Side-chain replacements in an antibody Fv against a Pseudovibrio DUF6362 domain-containing protein

The antibody covered a largely helical surface on a DUF6362 domain-containing protein from Pseudovibrio, where hydrophobic patches lay among charged side chains. All structures and binding effects described here came from a model, and none was measured experimentally.

Target sequence: MSDIQALYAVILDRLIEAQVVMRLMKVRGVRPGQPQSFWPDFNPSDDDQWEAALNAVAKKLTEAEKRARNMTGPDAAAIARMEETWDWMHYIKRNEERKALSLLVFCYAYKIQPKKVLDQMGLAKSTAHLRFHSALEVIALNLCKIDVLTPFSDENLVGQFRPKSGIYSDKMRTLAA

Starting design: VH: QVQLQQSGPELVRPGASVKMSCKASGYTFTSRSMHWVKQRPGQALEWIGMIPPYFGLSTLNQKFRGKATLNVDKSSNTAYMQLSSLTSEDSAVYYCARGLYYFDYWGQGTTLTVSS VL: DIQMTQSPASLSASVGETVTITCRASENIKDFLTWYQQKQGKSPQLLVYNANDLAEGVPSRFSGSGSGTQFSLKINSLQPEDFGGYFCQHSHSDVRTFGGGTKLEVK

The predicted pose of the binder on its target:
């Protein structure tokens, strides 16, 4: 796997982690700033189809939140990692790409098949893939610009934040299928 | 020194298919999306579609669905485009181009002539 | 889909003159507008991206401006190598669309 491919995996894992942290903050009463269901500067509730998508998967949402109430709240390090991803989302200039990335990461974090959400929103799978991959490419290129050292080496920051080595490839295969 | 080297000119008959290639060098092939662009003589450029090589799932302009198929071979750093059911309207120069929002490197072009 | 209208289609000018080429988008495309130069028989070359950022190696006599729906490429003090074709392109939507082009000819 090339260094850039490993970086895509870490970006996706960190965004999924950030979504889980946001959920924990919502249900456990931890409020270290502006806890939201989605990243700042993005509000899917302006989309008429979003509420229908949430209703279509409401059972999965309820199950995930019930589990989160039984979990330890996020620590300061997890919150800091989540807040770092807010900078990454600002690299994405096209709102539609930011929306697609946020929605698909939301699906992964709730273990929802993206097709269910995409169908309710009337968003074609191929369009969602284009926007999602474009958003990841933008983030990865900007992170490479900031890191002037070898992007993937021992002690590299990226490796220690990968929650499970299989999450990236499982999510990418599911999205590609 | 980024380079996109395209396959040579093609002369084919109507109804046939053709597959052309774009070999990338001088950068990490999977780090940038690849695009294909059509230009008929004296006419504007038309975007055919794109393929991000890491994921390998292409997106096409609606006009080219059923006409063009995009693929990559990551092991050879090569992008491919196949055009099917060729007609004289498909006679053009075809470019590959690297980028996302703008194309910073272009191949030299592959001339396709569809002639009876 | 967003349509791009480029004008003029053809433009005659002399070395040393200043010319302006325009592109109009049918919808707001923010600053997602790119300009290319294409000389006869050659592939396009990037001139300006993000509406007003010069590509590496492009002379400062070129400048891009505009946002939203109206964009311009200005070439100050034309040089002999500047004659040829010019195309705009947007990337605000999922589709990439090129303008019809402008042929810049020596008077």
């Amino acid at each position: 796997m090339s260094d850039i491919q490993a970086l895509y995996a870490v970006i996706l894992d960190r965004l999924i982690e950030a979504q889980v942290v946001m959920r924990l903050m919502k249900v456990r009463g931890v409020r270290p700033g502006q806890p939201q269901s989605f990243w700042p500067d993005f509000n899917p509730s302006d989309d008429d189809q979003w509420e229908a998508a949430l209703n279509a998967v409401a059972k999965k949402l309820t199950e995930a939140e019930k589990r989160a109430r039984n979990m330890t709240g996020p620590d300061a390090a997890a919150i800091a990692r989540m807040e770092e991803t807010w900078d990454w989302m600002h690299y994405i200039k096209r709102n539609e790409e930011r929306k697609a990335l946020s929605l698909l990461v939301f699906c992964y974090a709730y273990k929802i098949q993206p097709k269910k959400v995409l169908d309710q929103m009337g968003l074609a799978k191929s369009t969602a893939h284009l926007r999602f991959h474009s958003a990841l490419e933008v983030i990865a290129l900007n992170l490479c610009k900031i890191d002037v050292l070898t992007p993937f080496s021992d002690e590299n920051l990226v490796g220690q934040f990968r929650p499970k080595s299989g999450i990236y490839s499982d999510k990418m295969r599911t999205l590609a299928a | 020194q980024v380079q996109l080297q395209q396959s040579g000119p093609e002369l084919v008959r109507p109804g046939a298919s053709v597959k052309m290639s774009c070999k990338a060098s001088g950068y990490t092939f999977t780090s940038r999306s690849m695009h294909w662009v059509k230009q008929r003589p004296g006419q504007a450029l038309e975007w055919i579609g794109m393929i991000p090589p890491y994921f390998g799932l292409s997106t096409l302009n609606q006009k080219f669905r059923g006409k063009a198929t995009l693929n990559v071979d990551k092991s050879s750093n090569t992008a491919y485009m196949q055009l099917s059911s060729l007609t004289s309207e498909d006679s053009a120069v075809y470019y590959c181009a690297r980028g996302l929002y703008y194309f910073d490197y272009w191949g030299q072009g592959t001339t396709l002539t569809v002639s009876s | 889909d967003i349509q791009m209208t480029q004008s003029p289609a053809s433009l005659s000018a002399s070395v040393g003159e200043t010319v302006t080429i325009t592109c109009r988008a049918s919808e707001n495309i923010k600053d997602f507008l790119t300009w290319y130069q294409q000389k006869q028989g050659k592939s396009p070359q990037l001139l300006v991206y993000n509406a007003n950022d010069l590509a590496e190696g492009v002379p400062s006599r070129f400048s891009g401006s505009g946002s939203g729906t109206q964009f311009s490429l200005k070439i100050n003090s034309l040089q002999p190598e500047d004659f040829g074709g010019y195309f705009c392109q947007h990337s605000h939507s999922d589709v990439r669309t090129f303008g019809g082009g402008t042929k810049l000819e020596v008077k």

Antibody residues carry H: for the heavy chain or L: for the light chain, and target residues have no prefix. Numbering runs sequentially along each chain and follows no antibody scheme. At the outset, the heavy chain covered I4, Q5 and Y8 and the helix from H129 to L141, where H:S33 hydrogen-bonded to E137. It also reached E97, while the light chain met K93, R94 and R131. Each candidate was built from, and compared with, the working design, meaning the best one so far.

The first candidate combined H:R32N and H:Y54L, and computed binding went down. In CDR-H1, the arginine had rested against L141, whereas the shorter asparagine only grazed L141 and E137. In CDR-H2, leucine kept the tyrosine's contacts with Q5 and Y8, but H:T30 lost touch with Q5. Thinner packing may have been responsible, though neither replacement was tested alone.

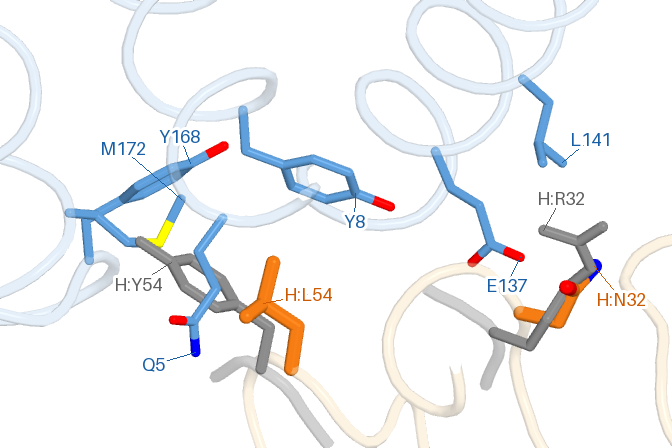
H:Y54L and H:R32N near Q5, Y8, E137 and L141, with old side chains in gray, new ones in orange and target residues in blue. Dashes in these pictures mark polar contacts in a single prediction; the text follows the consensus of the predictions, so the two can differ.

With H:Y101F and L:S91D, computed binding went down sharply, and the model could not place the antibody reliably. H:Y101, in CDR-H3, had lain against R94, E97 and V138 and hydrogen-bonded to E97. Phenylalanine lacks the hydroxyl for that bond. The aspartate also added a charge where serine had only brushed R94, so either change could have contributed.

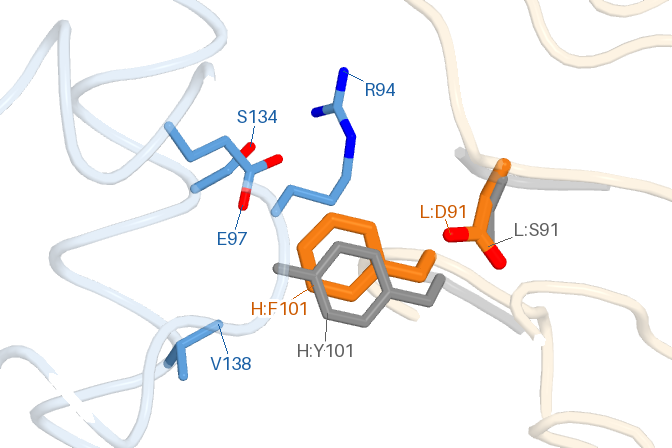
H:Y101F and L:S91D laid onto the working design's pose, with R94, E97, S134 and V138.

Pairing H:Y101L with L:D31T sent computed binding far down and left the complex uncertain. Leucine is hydrophobic but offers neither the tyrosine's flat ring nor a hydrogen bond to E97. Threonine removed a negative charge from CDR-L1 near K93, although that contact had been slight.

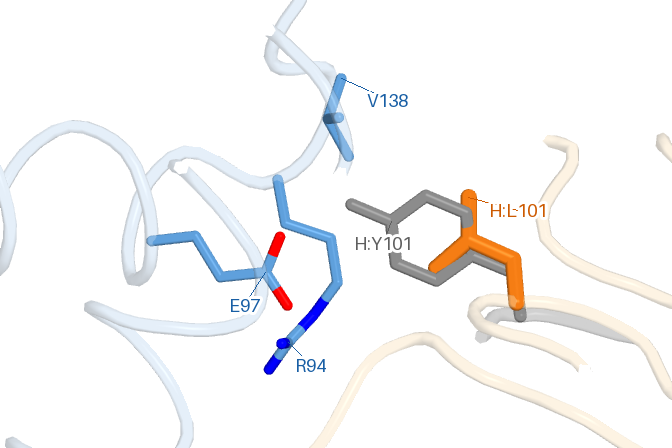
H:Y101L laid onto the working design's pose, beside R94, E97 and V138.

H:Y101N and L:S93P brought a large drop in computed binding, with no dependable arrangement of the partners. Asparagine can donate a hydrogen bond, but was probably too short to bridge E97 and V138 as tyrosine had. Proline replaced a serine that scarcely met R94, and may have strained CDR-L3.

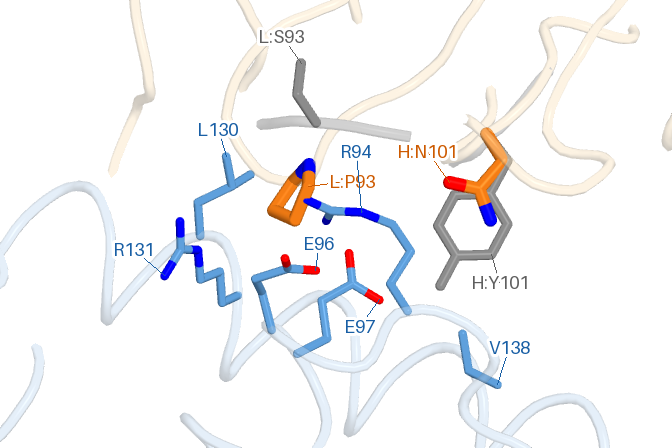
H:Y101N and L:S93P laid onto the working design's pose, near R94, E97, R131 and V138.

When L:H92D and L:D94W were introduced in CDR-L3, computed binding went down steeply and no trustworthy complex emerged. L:H92 had bonded to R94 through its backbone, which aspartate could in principle also do. L:D94 had formed salt bridges with R94 and R131, which bulky, neutral tryptophan cannot make, so that replacement seemed the likelier cause.

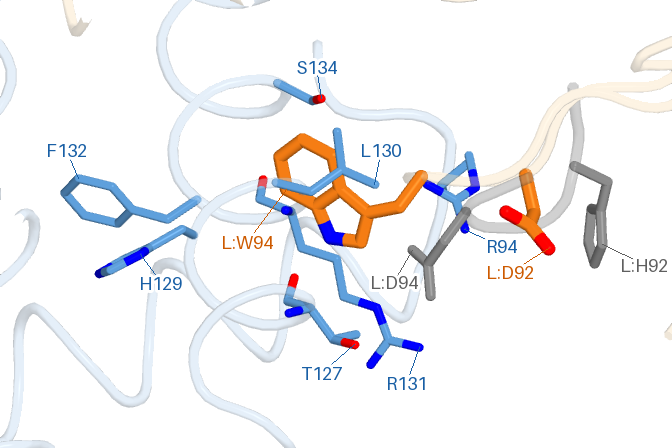
L:D94W and L:H92D laid onto the working design's pose, near R94, L130 and R131.

For H:P52I with L:S93N, computed binding went down. Isoleucine kept the proline's contact with H133 and added L130, while asparagine stayed as marginal to R94 as serine had been. H:T30 lost its contact with Q5. These modest shifts did not clearly explain the decline.

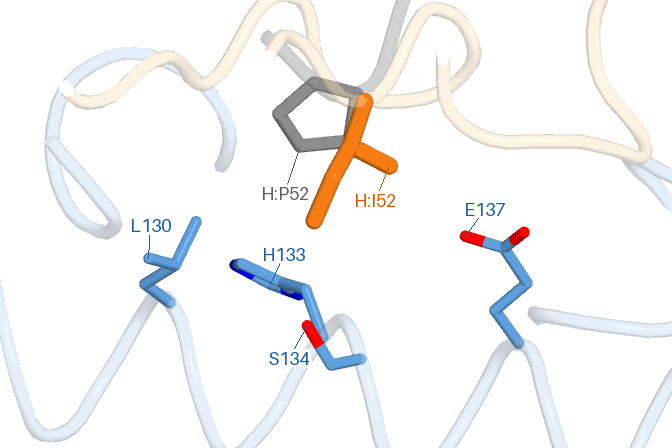
H:P52I beside L130, H133, S134 and E137.

The CDR-H2 pair H:Y54F and H:F55R drove computed binding far down, leaving the antibody's position unresolved. Position H:54, which had faced Q5 and Y8, lost only a hydroxyl. H:F55 had nestled among Y8, H133 and M172, and a flexible, charged arginine was probably a poor substitute in that aromatic and hydrophobic setting.

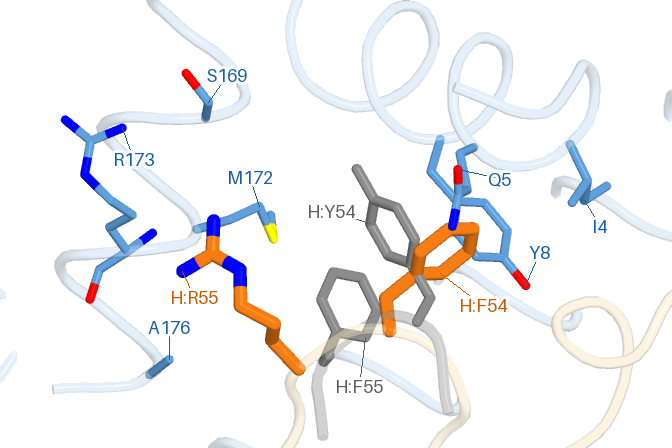
H:Y54F and H:F55R laid onto the working design's pose, near Q5, Y8 and M172.

H:S31N was combined with L:D94W, and computed binding went down heavily, without a credible docked structure. The serine in CDR-H1 had touched I4, where asparagine may have been crowded. This second decline with L:D94W, under a different partner replacement, strengthened the inference that the salt bridges to R94 and R131 mattered.

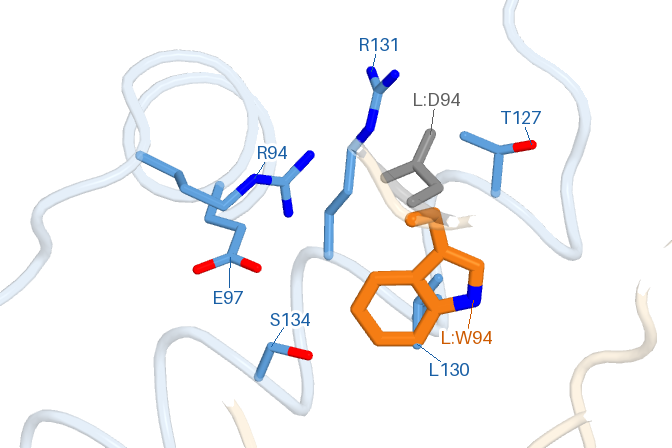
L:D94W laid onto the working design's pose, near R94, L130 and R131.

A candidate carrying H:Y101E and L:F32M showed a steep fall in computed binding and no reliable placement. Glutamate would have set a negative charge beside E97, the tyrosine's former partner. Methionine removed the CDR-L1 ring that had leaned on K93 and R94, whose long side chains suit flat aromatic faces. The starting design remained the working design.

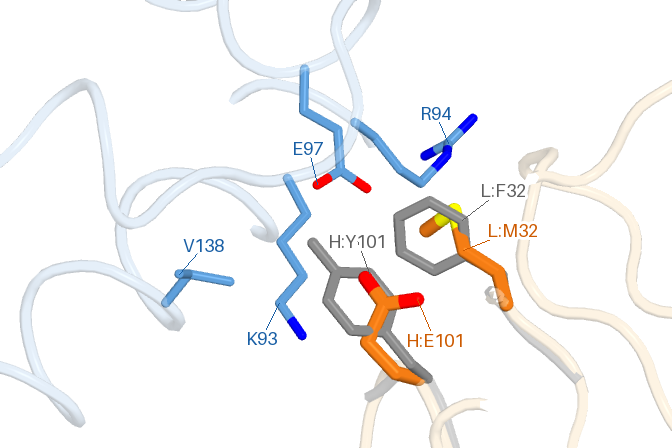
H:Y101E and L:F32M laid onto the working design's pose, with K93, R94, E97 and V138.

With H:R32N and H:P52K, computed binding went up. Where proline had touched only H133, lysine lay along H133 and S134, hydrogen-bonded to S134 and formed a salt bridge with E137. H:N32 again gave up close packing with L141. Elsewhere, H:Y101 gained contact with K93 and L:H92 lost its backbone bond to R94. The lysine's polar contacts, which isoleucine could not have made, were the most plausible source of the gain, although its effect was not isolated. Both replacements entered the working design.

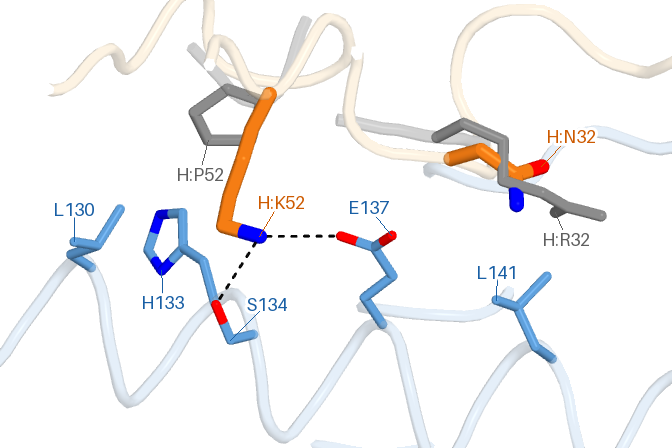
H:P52K and H:R32N near H133, S134, E137 and L141.

After H:F55R and H:Y101M were added, computed binding went down sharply and the binding mode became uncertain. The phenylalanine had by then been contacting Y8, H133 and I167, and the tyrosine K93, R94, E97 and V138. Both rings were removed at once, and methionine was a poor candidate for keeping the hydrogen bond to E97.

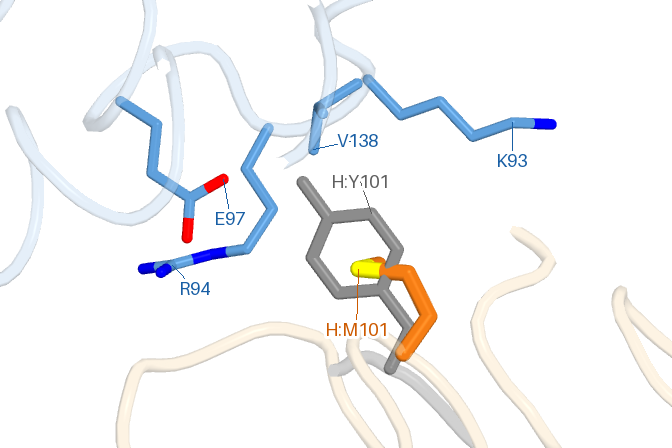
H:Y101M laid onto the working design's pose, beside K93, R94, E97 and V138.

Under H:T59I and L:F32Y, computed binding went down. Isoleucine touched L130, as threonine had in CDR-H2. The tyrosine stayed against K93 and hydrogen-bonded to its backbone, but lost the phenylalanine's contact with R94. H:L57 gained contact with H129, and L:H92 recovered its bond to R94. Losing the ring's contact with R94 may have outweighed these additions, but the contacts did not settle the cause.

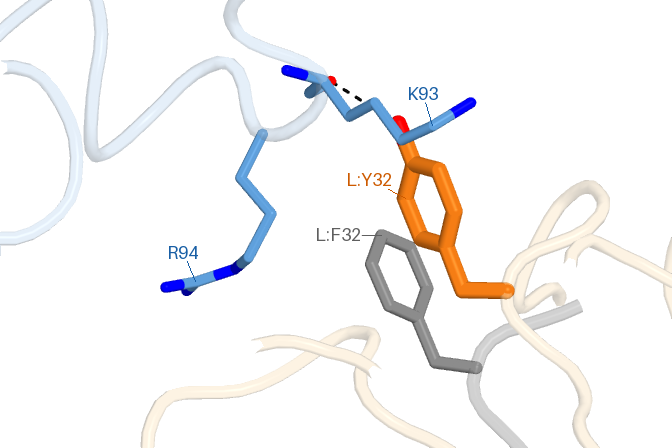
L:F32Y beside K93 and R94.

H:L57F together with L:D94Y took computed binding far down, and the model found no convincing fit. Phenylalanine demanded more room where the CDR-H2 leucine had met L130 and H133. Tyrosine, like tryptophan before it, removed the negative charge that had paired with R94 and R131.

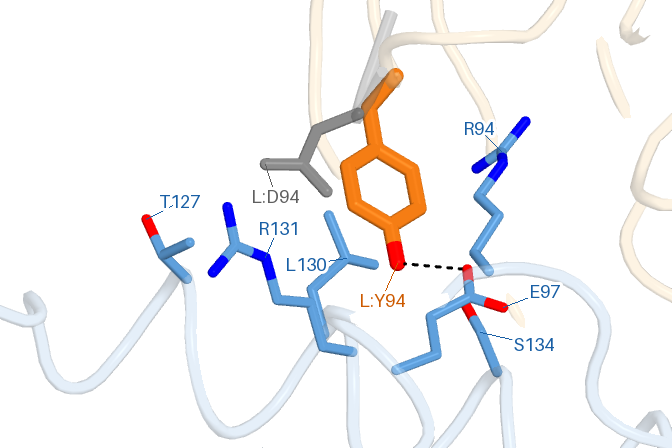
L:D94Y laid onto the working design's pose, near R94, L130 and R131.

When H:Y54L was paired with H:G56D, computed binding went up. Leucine retained Q5 and Y8 and exchanged the tyrosine's contact with M172 for one with I167, a suitable hydrophobic partner. Neither glycine nor aspartate at H:56 touched the target consistently. L:H92 regained its backbone bond to R94, while H:Y101 lost K93. Because H:Y54L had earlier accompanied a decline, the gain may have depended on H:D56 or on the background containing H:K52. Both replacements were kept.

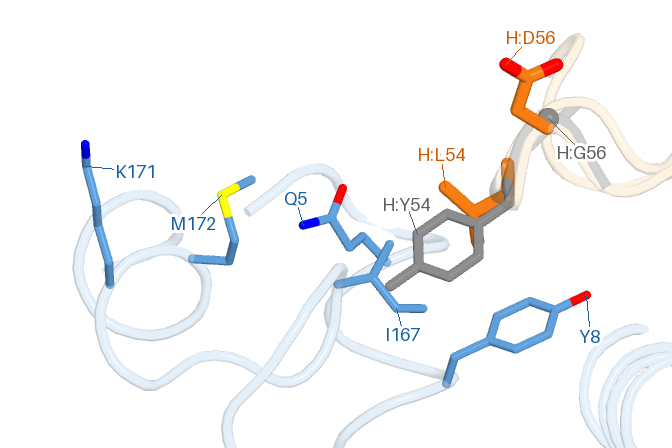
H:Y54L and H:G56D near Q5, Y8, I167, K171 and M172.

That candidate was the best overall, carrying H:R32N, H:P52K, H:Y54L and H:G56D. Its computed binding was far above that of the starting design, although the predicted interface was only moderately confident.

Final design: VH: QVQLQQSGPELVRPGASVKMSCKASGYTFTSNSMHWVKQRPGQALEWIGMIKPLFDLSTLNQKFRGKATLNVDKSSNTAYMQLSSLTSEDSAVYYCARGLYYFDYWGQGTTLTVSS VL: DIQMTQSPASLSASVGETVTITCRASENIKDFLTWYQQKQGKSPQLLVYNANDLAEGVPSRFSGSGSGTQFSLKINSLQPEDFGGYFCQHSHSDVRTFGGGTKLEVK

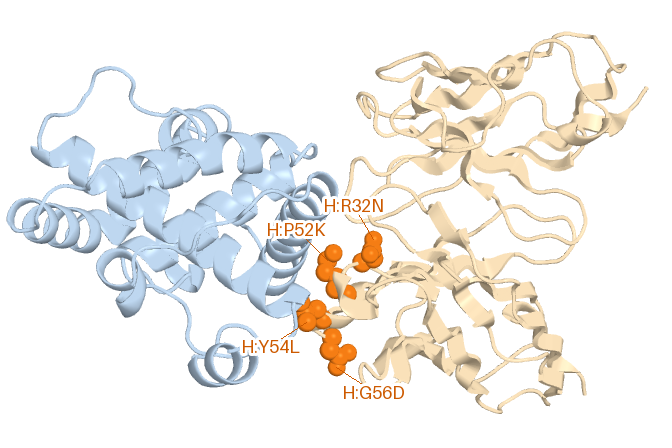
The whole final complex, with the target in pale blue, the antibody in pale orange and side chains that differ from the start as orange spheres.

Overall, the predictions favored complementary charges supported by aromatic and hydrophobic packing. The main positions appeared to be tyrosine at H:101, spanning R94, E97 and V138; an acid at L:94, between R94 and R131; and lysine at H:52, reaching S134 and E137 alongside the hydrogen bonds from H:S33 to E137. Phenylalanine suited H:55 against Y8, H133 and I167, and L:32 against K93 and R94. H:M50, H:L54 and H:L57 supplied further hydrophobic cover, while L:D31 and L:N50 gave K93 polar partners in the final model.

The predictions argued against replacing H:Y101, placing a neutral aromatic at L:94 or putting arginine at H:55, since every such candidate lost heavily in computed binding. Extra hydrophobic bulk at H:52, H:57 or H:59 also accompanied declines. All replacements were made in pairs, so these preferences for single positions remained inferences.